A serine in a surface loop of this bacterial short chain dehydrogenase offered the starting nanobody hydrogen bonds through both its hydroxyl and its backbone. Around it lay a proline, small alanines and a leucine, with the end of a helix close by.

Target sequence: MSKAGEKVALITGGSSGIGLATAKKLSALGYTVVISGRDLAKLEEAKKEFPASALLPFLIPADVSEEQQVKQLVEETISKFGRIDLVFAAAGVSMRAPFEESKIDAIEQLMKVNFFGVLYLLHHVLPFLKKTKGSFVAMSSLTGKRGVPEYSIYGASKFAIQGLLDSVRMEVDRDGVHIGVISTGFIDTPLRQRILGGDGKVLDKNPVLPFRLWPLEKCMEVVMKVITKRQRDAIFPGFIRPLLGFDPINFGRMGDRYLKKRFGYQK

Starting nanobody: QLQLVESGGGLVQAGGSMRLSCAASGFSVNFPMGWHRQAPGKQRELVAKIGSRNAEYDDSVKGRFTISRDNTKNTVYLQMNSLKVEDTAVYYCAAVLLIDGEIKEYWGQGTQVTVSS

Folding the sequences together gives this model.
């Protein structure tokens, strides 16, 4: 990474959480960093979290659910910097609700942000990544590897990201483009207040999770390894990987029993 | 061992020019680097930063100061022109690195710049 000083990174969901943490670490590696999110005020606050001597990120507000805004985001980045070497797609919304309580308009909006937001970004950035032999890395979830009660819509969006990126990877490998997918459990971040209910409104209280919250810094070790080592697929926590490999052997029946118990659906 | 060593400070008359140097050892100057200053009785403040493509400047020094780097000498420079008495301060070089997954700042010991009227 000693030559990172010429490289440009574009980060969606860059105002908070994993996206912001990634942006700060990439700046420390010498990347020119562009962070994006819907709210310019939140982007300005995020800029203040960079060390005093660090090169500050360039801020471009964009709603990833709107294809024309994503197109403009990519075009503006290229206009300013002439290249894109890394895209980190971390924009997304979380939803927890029983399926029958989920409103169709909320479902559609979640898919627009979580899935189409990644799709639009990939579509517009891919020609530039081919020129730099760059990387496209997207945040997914363990709920995108295996269905989980009350995360049906969220999980569907993350499965869709996995399917999209697995297919594109095979198409662009010969061009030297790296495609990475990072699937995580529940990460302890300061900004978990944007968990949606089935009506599409932010929940008043963080829901009680039947699983451990994992530390952000441990998650960031995995994220940075995917980026710096150009890994194709990472799971955090890592001990989950063999469990996912064995789950289909009994058609998922043991996994179903475990998850039903944890979420209160065993009867 | 990671080190930053400033040089080039001293006494200069108002309106004059001076160039500060920051030699790095133990790491490359390809990473984000900057100059800060601390006047007597004041907090340390940013003067200029240099990244991969662009430099950033505090409003009080724009048009007068220029930050640059020479990767072959592993050195970052601050060219200071049209100096004012208000520029009197200890000037510190700083770098931001990612070491073992952690963002760390490194600082030099500083060099005194005194601008006389």

Numbering runs sequentially along each chain, without an antibody scheme. The serine, target Ser53, was held by the binder's Glu105. Elsewhere in CDR3, Val96, Leu98 and Ile103 gathered around target Ala28 on the helix, while CDR2 reached from the serine's loop to target Gly5 and Glu6.

All structures and binding effects here were predicted by a model, and none was measured in an experiment. Each round applied its edits to the best binder so far, called the reference.

## Round 1: R53H and I103N

Together, R53H and I103N gave a predicted loss. In the starting binder, Arg53 had hydrogen-bonded to the backbone of target Glu6, and Ile103 had rested against target Lys24, Lys25 and Ala28. The variant could not be placed reliably. Histidine's shorter reach or asparagine's polarity could each have been responsible.

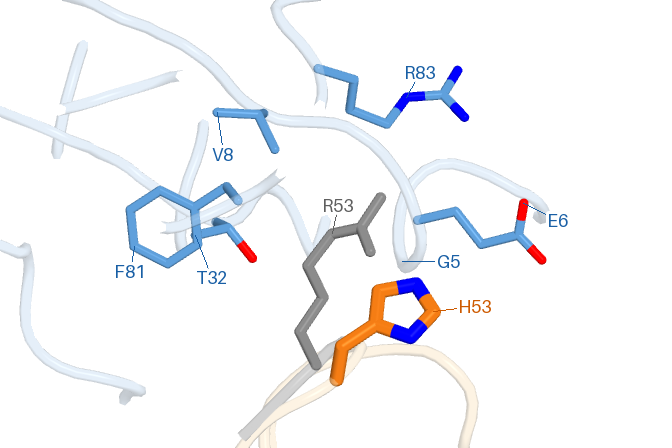
R53H beside target Glu6, Phe81 and Arg83, with the old side chain in gray, the new one in orange and target residues in blue. Dashes in these pictures mark polar contacts in a single prediction; the description keeps to bonds found in a majority of the models.

## Round 2: V96I and E105R

A predicted loss followed V96I and E105R, both in CDR3. Val96 had sat between the target's helix and loop, while Glu105 had hydrogen-bonded to target Ala52 and Ser53. No dependable binding geometry emerged. Isoleucine adds bulk, and arginine replaces a hydrogen-bond acceptor with a donor of opposite charge, but their effects could not be separated.

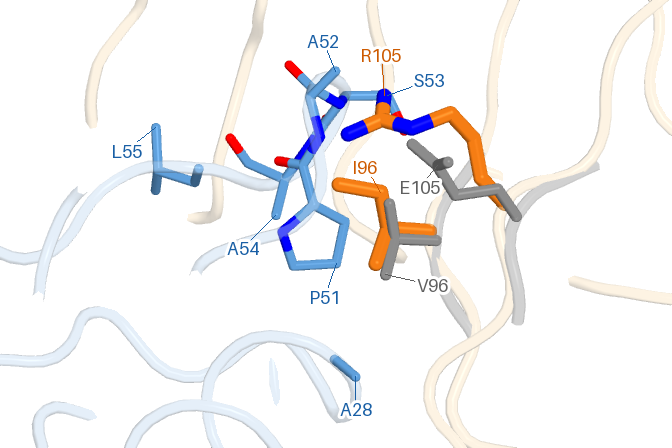
V96I and E105R with target Ala28, Pro51, Ala52 and Ser53.

## Round 3: L98M

L98M alone produced a predicted loss. The binder's Leu98 had lain against Lys25, Ala28 and Leu29 of the target helix, and with methionine the complex became uncertain. Both side chains are hydrophobic, so leucine's branched, less flexible shape may have suited this surface better.

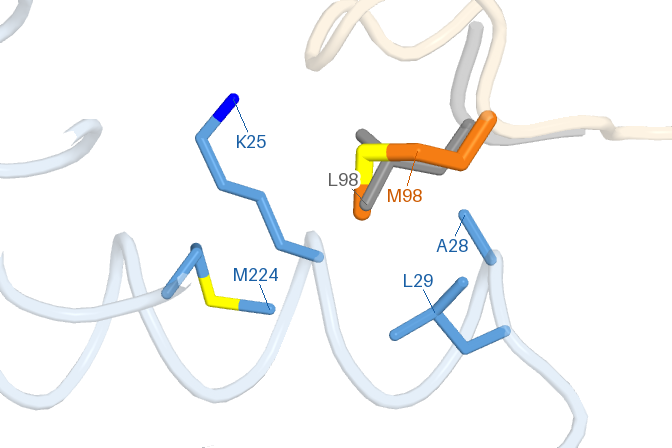
L98M near target Lys25, Ala28, Leu29 and Met224.

## Round 4: E105T

The single edit E105T came out as a predicted loss, leaving the starting design as the reference. The model found no convincing placement for the variant. Threonine can form hydrogen bonds, but it is short and neutral, and probably could not reproduce glutamate's hold on the backbone and hydroxyl of target Ser53.

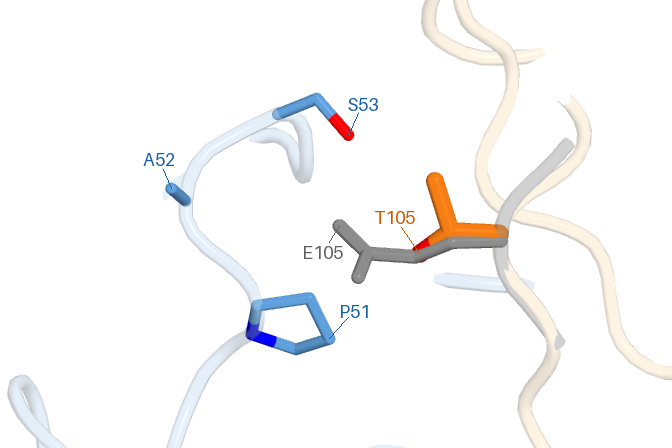
E105T beside target Pro51, Ala52 and Ser53.

## Round 5: V29S

V29S, in CDR1, brought a predicted gain and became part of the reference. Neither valine nor serine made lasting contact with the target. Elsewhere, binder Lys49 picked up target Leu55, and binder Arg53 no longer sat near the like charge of target Arg83. The effect may have been indirect, since contacts at the edited position did not explain it.

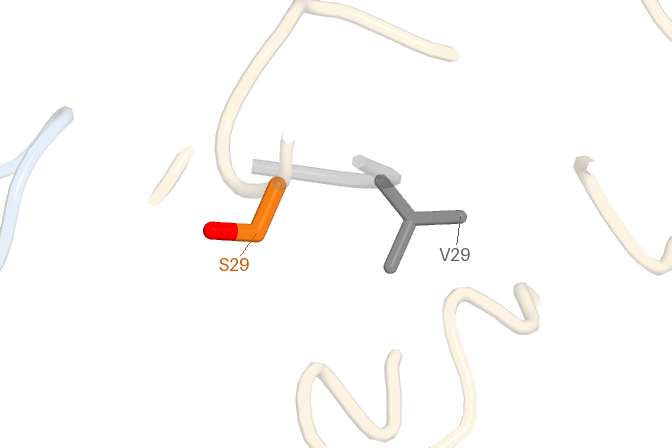
V29S, with no target residue near enough to be drawn.

## Round 6: P32G

With P32G, predicted binding was essentially unchanged, and the reference kept its proline. That CDR1 residue had leaned on target Gly30, whereas glycine only grazed target Ser53. Binder Glu105 also lost its bond to the Ser53 backbone. The proline ring appeared dispensable in this setting.

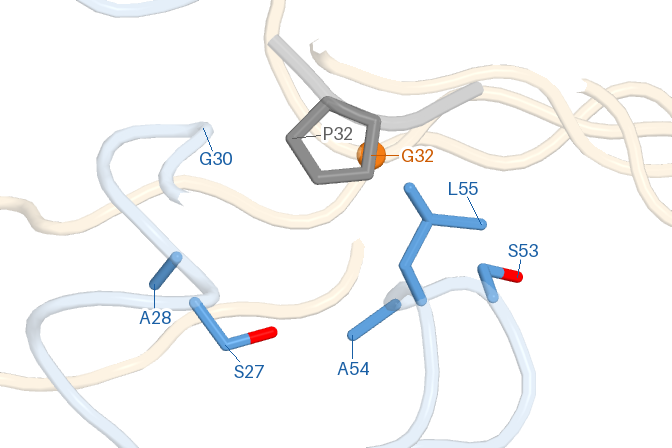
P32G among target Ala28, Gly30, Ser53 and Ala54.

## Round 7: E105Y

E105Y caused a large predicted loss. The reference's glutamate had touched target Pro51 and hydrogen-bonded to Ser53, while the tyrosine variant had no trustworthy pose. Since both small threonine and bulky tyrosine had fallen short, the likely requirement was the carboxylate, which accepts hydrogen bonds well from backbone amides and hydroxyls.

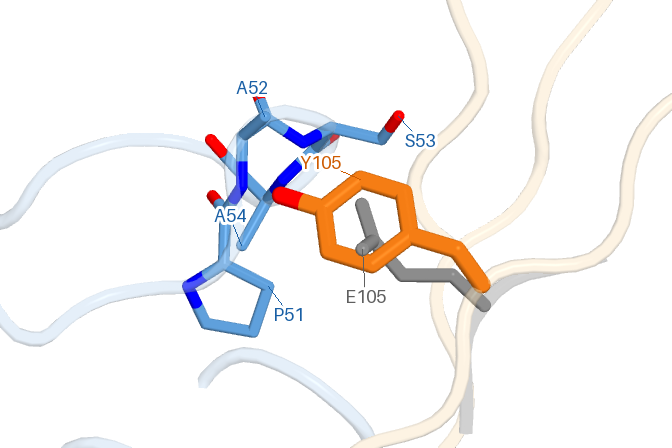
E105Y beside the target loop from Pro51 to Ala54.

## Round 8: R53Y and E105L

Pairing R53Y with E105L led to a large predicted loss. In the current reference, Arg53 lay against target Glu6 and bonded to the backbone of target Phe81. The variant's contacts could not be established. Leucine's side chain cannot replace the hydrogen bonds of Glu105, which may be explanation enough, although the tyrosine could have contributed.

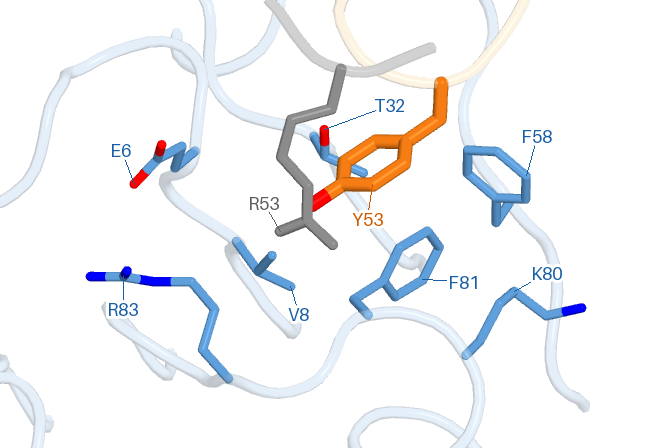
R53Y with target Glu6, Phe58, Phe81 and Arg83.

## Round 9: I50L and S52M

The CDR2 edits I50L and S52M made no appreciable predicted difference and were not kept. Leucine, like isoleucine before it, only brushed target Leu55. Methionine stayed against target Gly5 but gave up serine's hydrogen bond there and its contact with Glu6. Meanwhile, target Leu55 traded binder Glu56 for Pro32 as a packing partner.

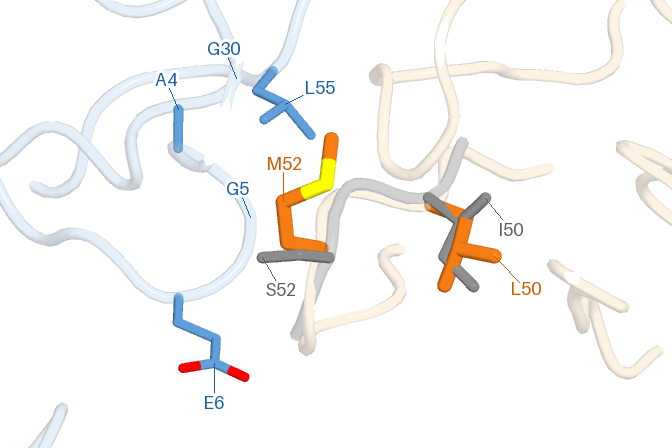
S52M and I50L with target Ala4, Gly5, Glu6 and Leu55.

## Round 10: F31N and S52R

F31N and S52R delivered a large predicted gain, and both entered the reference. Binder Phe31 had no persistent contact by this stage, and asparagine only skimmed target Ala28.

More changed at position 52. Serine had bonded to the backbone of target Gly5, whereas arginine bonded to that of Ala4 and used its own backbone to engage Glu6. Binder Asn54 also gained a hydrogen bond to Glu6. A long, positive side chain plausibly suited this acidic stretch, though removing an exposed phenylalanine may have helped too.

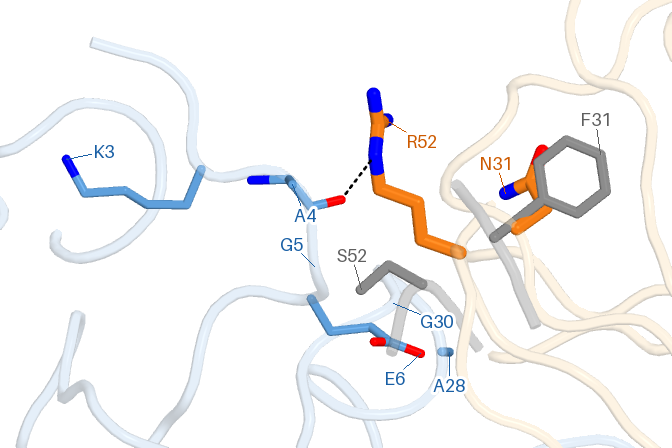
S52R and F31N with target Ala4, Gly5, Glu6 and Ala28.

## Round 11: N54Y and E56I

The result of N54Y with E56I was a large predicted loss. Binder Asn54 had hydrogen-bonded to target Glu6, and binder Glu56 had lain along target Leu55 while bonding to the backbone of Leu56. The new complex was too uncertain to read. Replacing these polar groups with an aromatic ring and a hydrocarbon probably disrupted CDR2's hydrogen bonding.

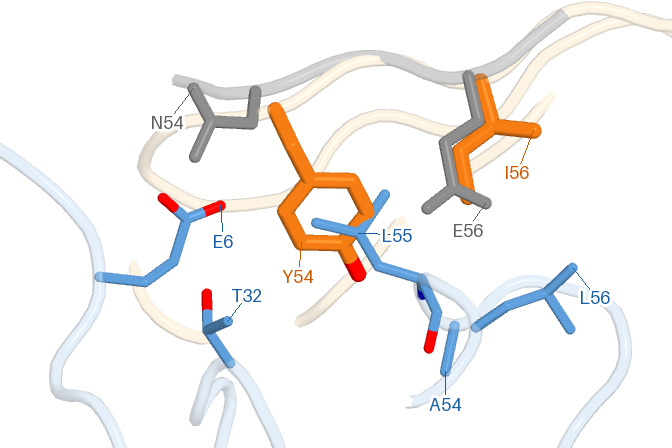
N54Y and E56I near target Glu6, Thr32, Leu55 and Leu56.

## Round 12: E56Q and V96A

Combining E56Q and V96A yielded a predicted loss. Glutamine preserved the bond to the backbone of target Leu56, but alanine scarcely reached target Ala28, Pro51 and Ser53, where valine had nestled. Binder His36 and Arg52 also lost hydrogen bonds to target Ser53 and Ala4, respectively. An underfilled space at position 96 seemed the likelier cause, though neither edit was tested alone.

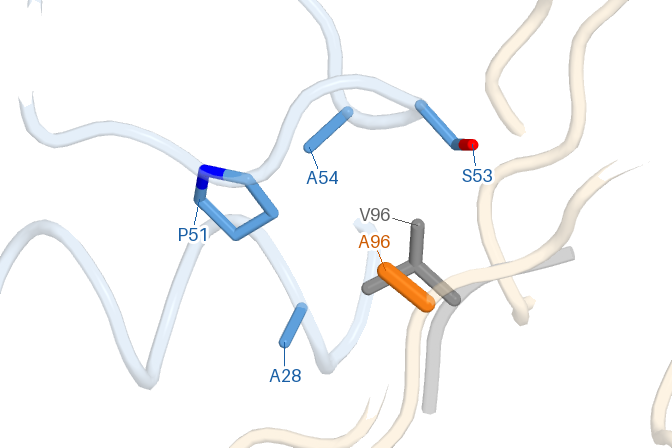
V96A among target Ala28, Pro51, Ser53 and Ala54.

## Round 13: N54R and L97T

N54R and L97T earned a predicted gain and were carried forward. Where asparagine had engaged only target Glu6, Arg54 bonded to it through the binder's backbone, hydrogen-bonded to target Thr32 and lay across Leu55 and Phe58. Arginine's long stem and polar tip seemed suited to that mixed surface.

Thr97, like the leucine it replaced, hardly met target Ala28, although neighbouring Leu98 gained contact there. Either edit could have contributed.

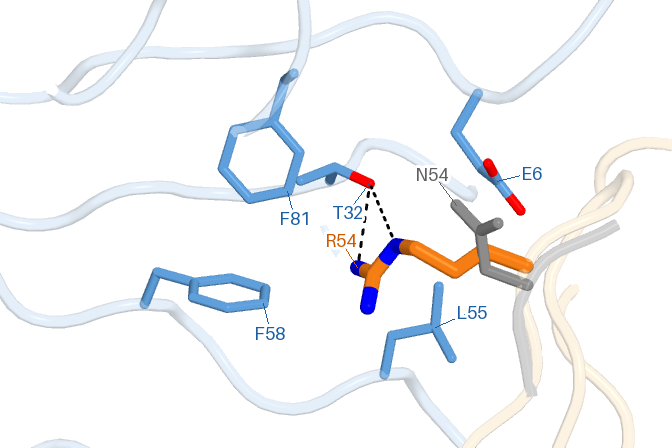
N54R with target Glu6, Thr32, Leu55 and Phe58.

## Round 14: N31A

After N31A, the prediction stayed about level, so the reference retained Asn31. Asparagine's glancing contact with target Ala28 disappeared, as did the contact between binder Arg54 and target Phe58. Apparently the amide at position 31 had added little.

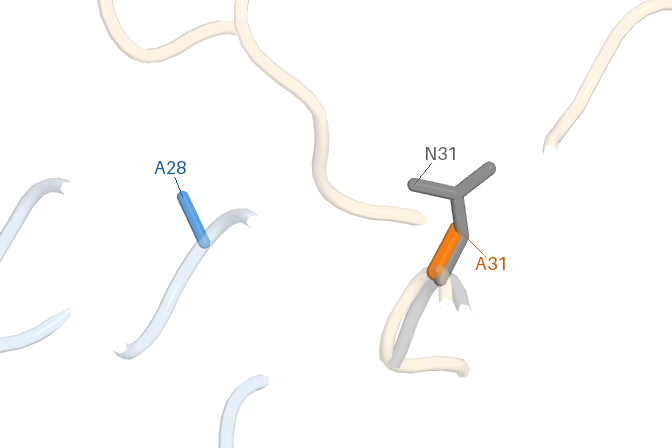
N31A near target Ala28.

## Round 15: P32L and E105T

A large predicted loss came with P32L and E105T. Leucine kept proline's contacts with target Ala28 and Ala54 and exchanged Gly30 for Leu55. Thr105 fell out of regular contact, so target Ser53 lost its bonds to that position, along with its bond to binder His36. This fitted the earlier result for E105T alone, but leucine's share remained unknown.

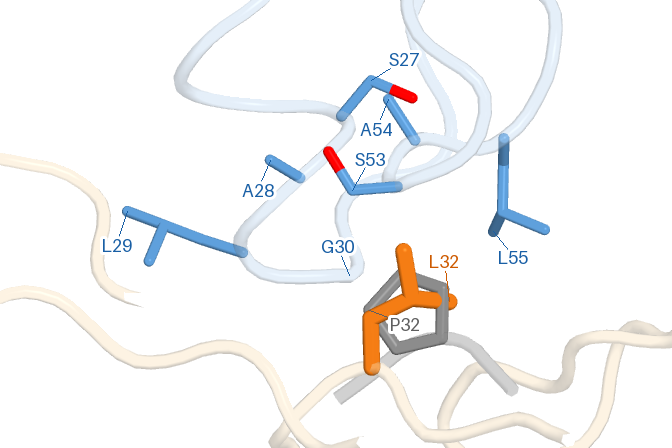
P32L among target Ala28, Gly30, Ala54 and Leu55.

## Round 16: P32Y and R54Y

P32Y and R54Y resulted in a large predicted loss. Binder Tyr32 left target Ala28 and spread over Gly30, Tyr31, Ala54 and Leu55. Binder Tyr54 kept only target Leu55, giving up arginine's links to Glu6, Thr32 and Phe58, and the backbone of binder Arg53 also let go of Glu6. The thinner CDR2 network offered a plausible reason, though extra bulk at position 32 could not be excluded.

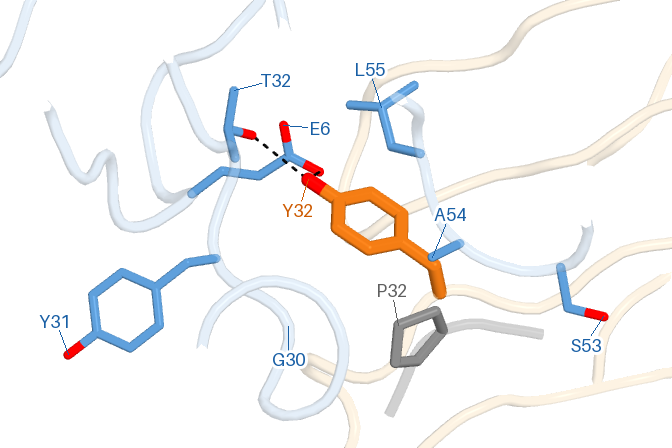
P32Y with target Gly30, Tyr31, Ala54 and Leu55.

## What the predictions favor

The best design overall was the reference from round 13, carrying V29S, F31N, S52R, N54R and L97T. It showed a large predicted gain over the start, and its interface was modelled with confidence.

Final nanobody: QLQLVESGGGLVQAGGSMRLSCAASGFSSNNPMGWHRQAPGKQRELVAKIGRRRAEYDDSVKGRFTISRDNTKNTVYLQMNSLKVEDTAVYYCAAVTLIDGEIKEYWGQGTQVTVSS

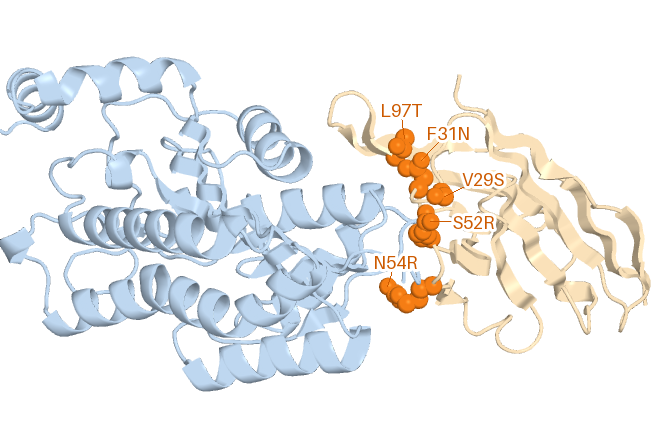
The whole final complex, with the target in pale blue, the binder in pale orange and side chains that differ from the start as orange spheres.

At the target's Ser53 loop, the predictions favored glutamate at binder position 105, supported by hydrogen bonds from His36 and Lys49. Along the target helix, they favored branched hydrophobic side chains at binder Val96, Leu98 and Ile103, with the backbone of Gly101 bonding to target Lys25. Of those hydrophobic positions, only 98 was tested alone.

In CDR2, the preferred side chains were long and polar: arginines at 52 and 53 beside target Gly5 and Glu6, another at 54 reaching target Thr32 and Phe58, and a hydrogen-bonding residue at 56 for the backbone of target Leu56. These preferences all came from paired edits. In CDR1, serine was favored over valine at 29, and small residues were tolerated at 31 and 32.

The predictions argued most clearly against replacing Glu105, and also against methionine at 98. More tentatively, they disfavored resizing Val96, making 103 polar, putting a bulky residue at 32, or trading CDR2's polar side chains at 53, 54 and 56 for aromatic or purely hydrophobic ones.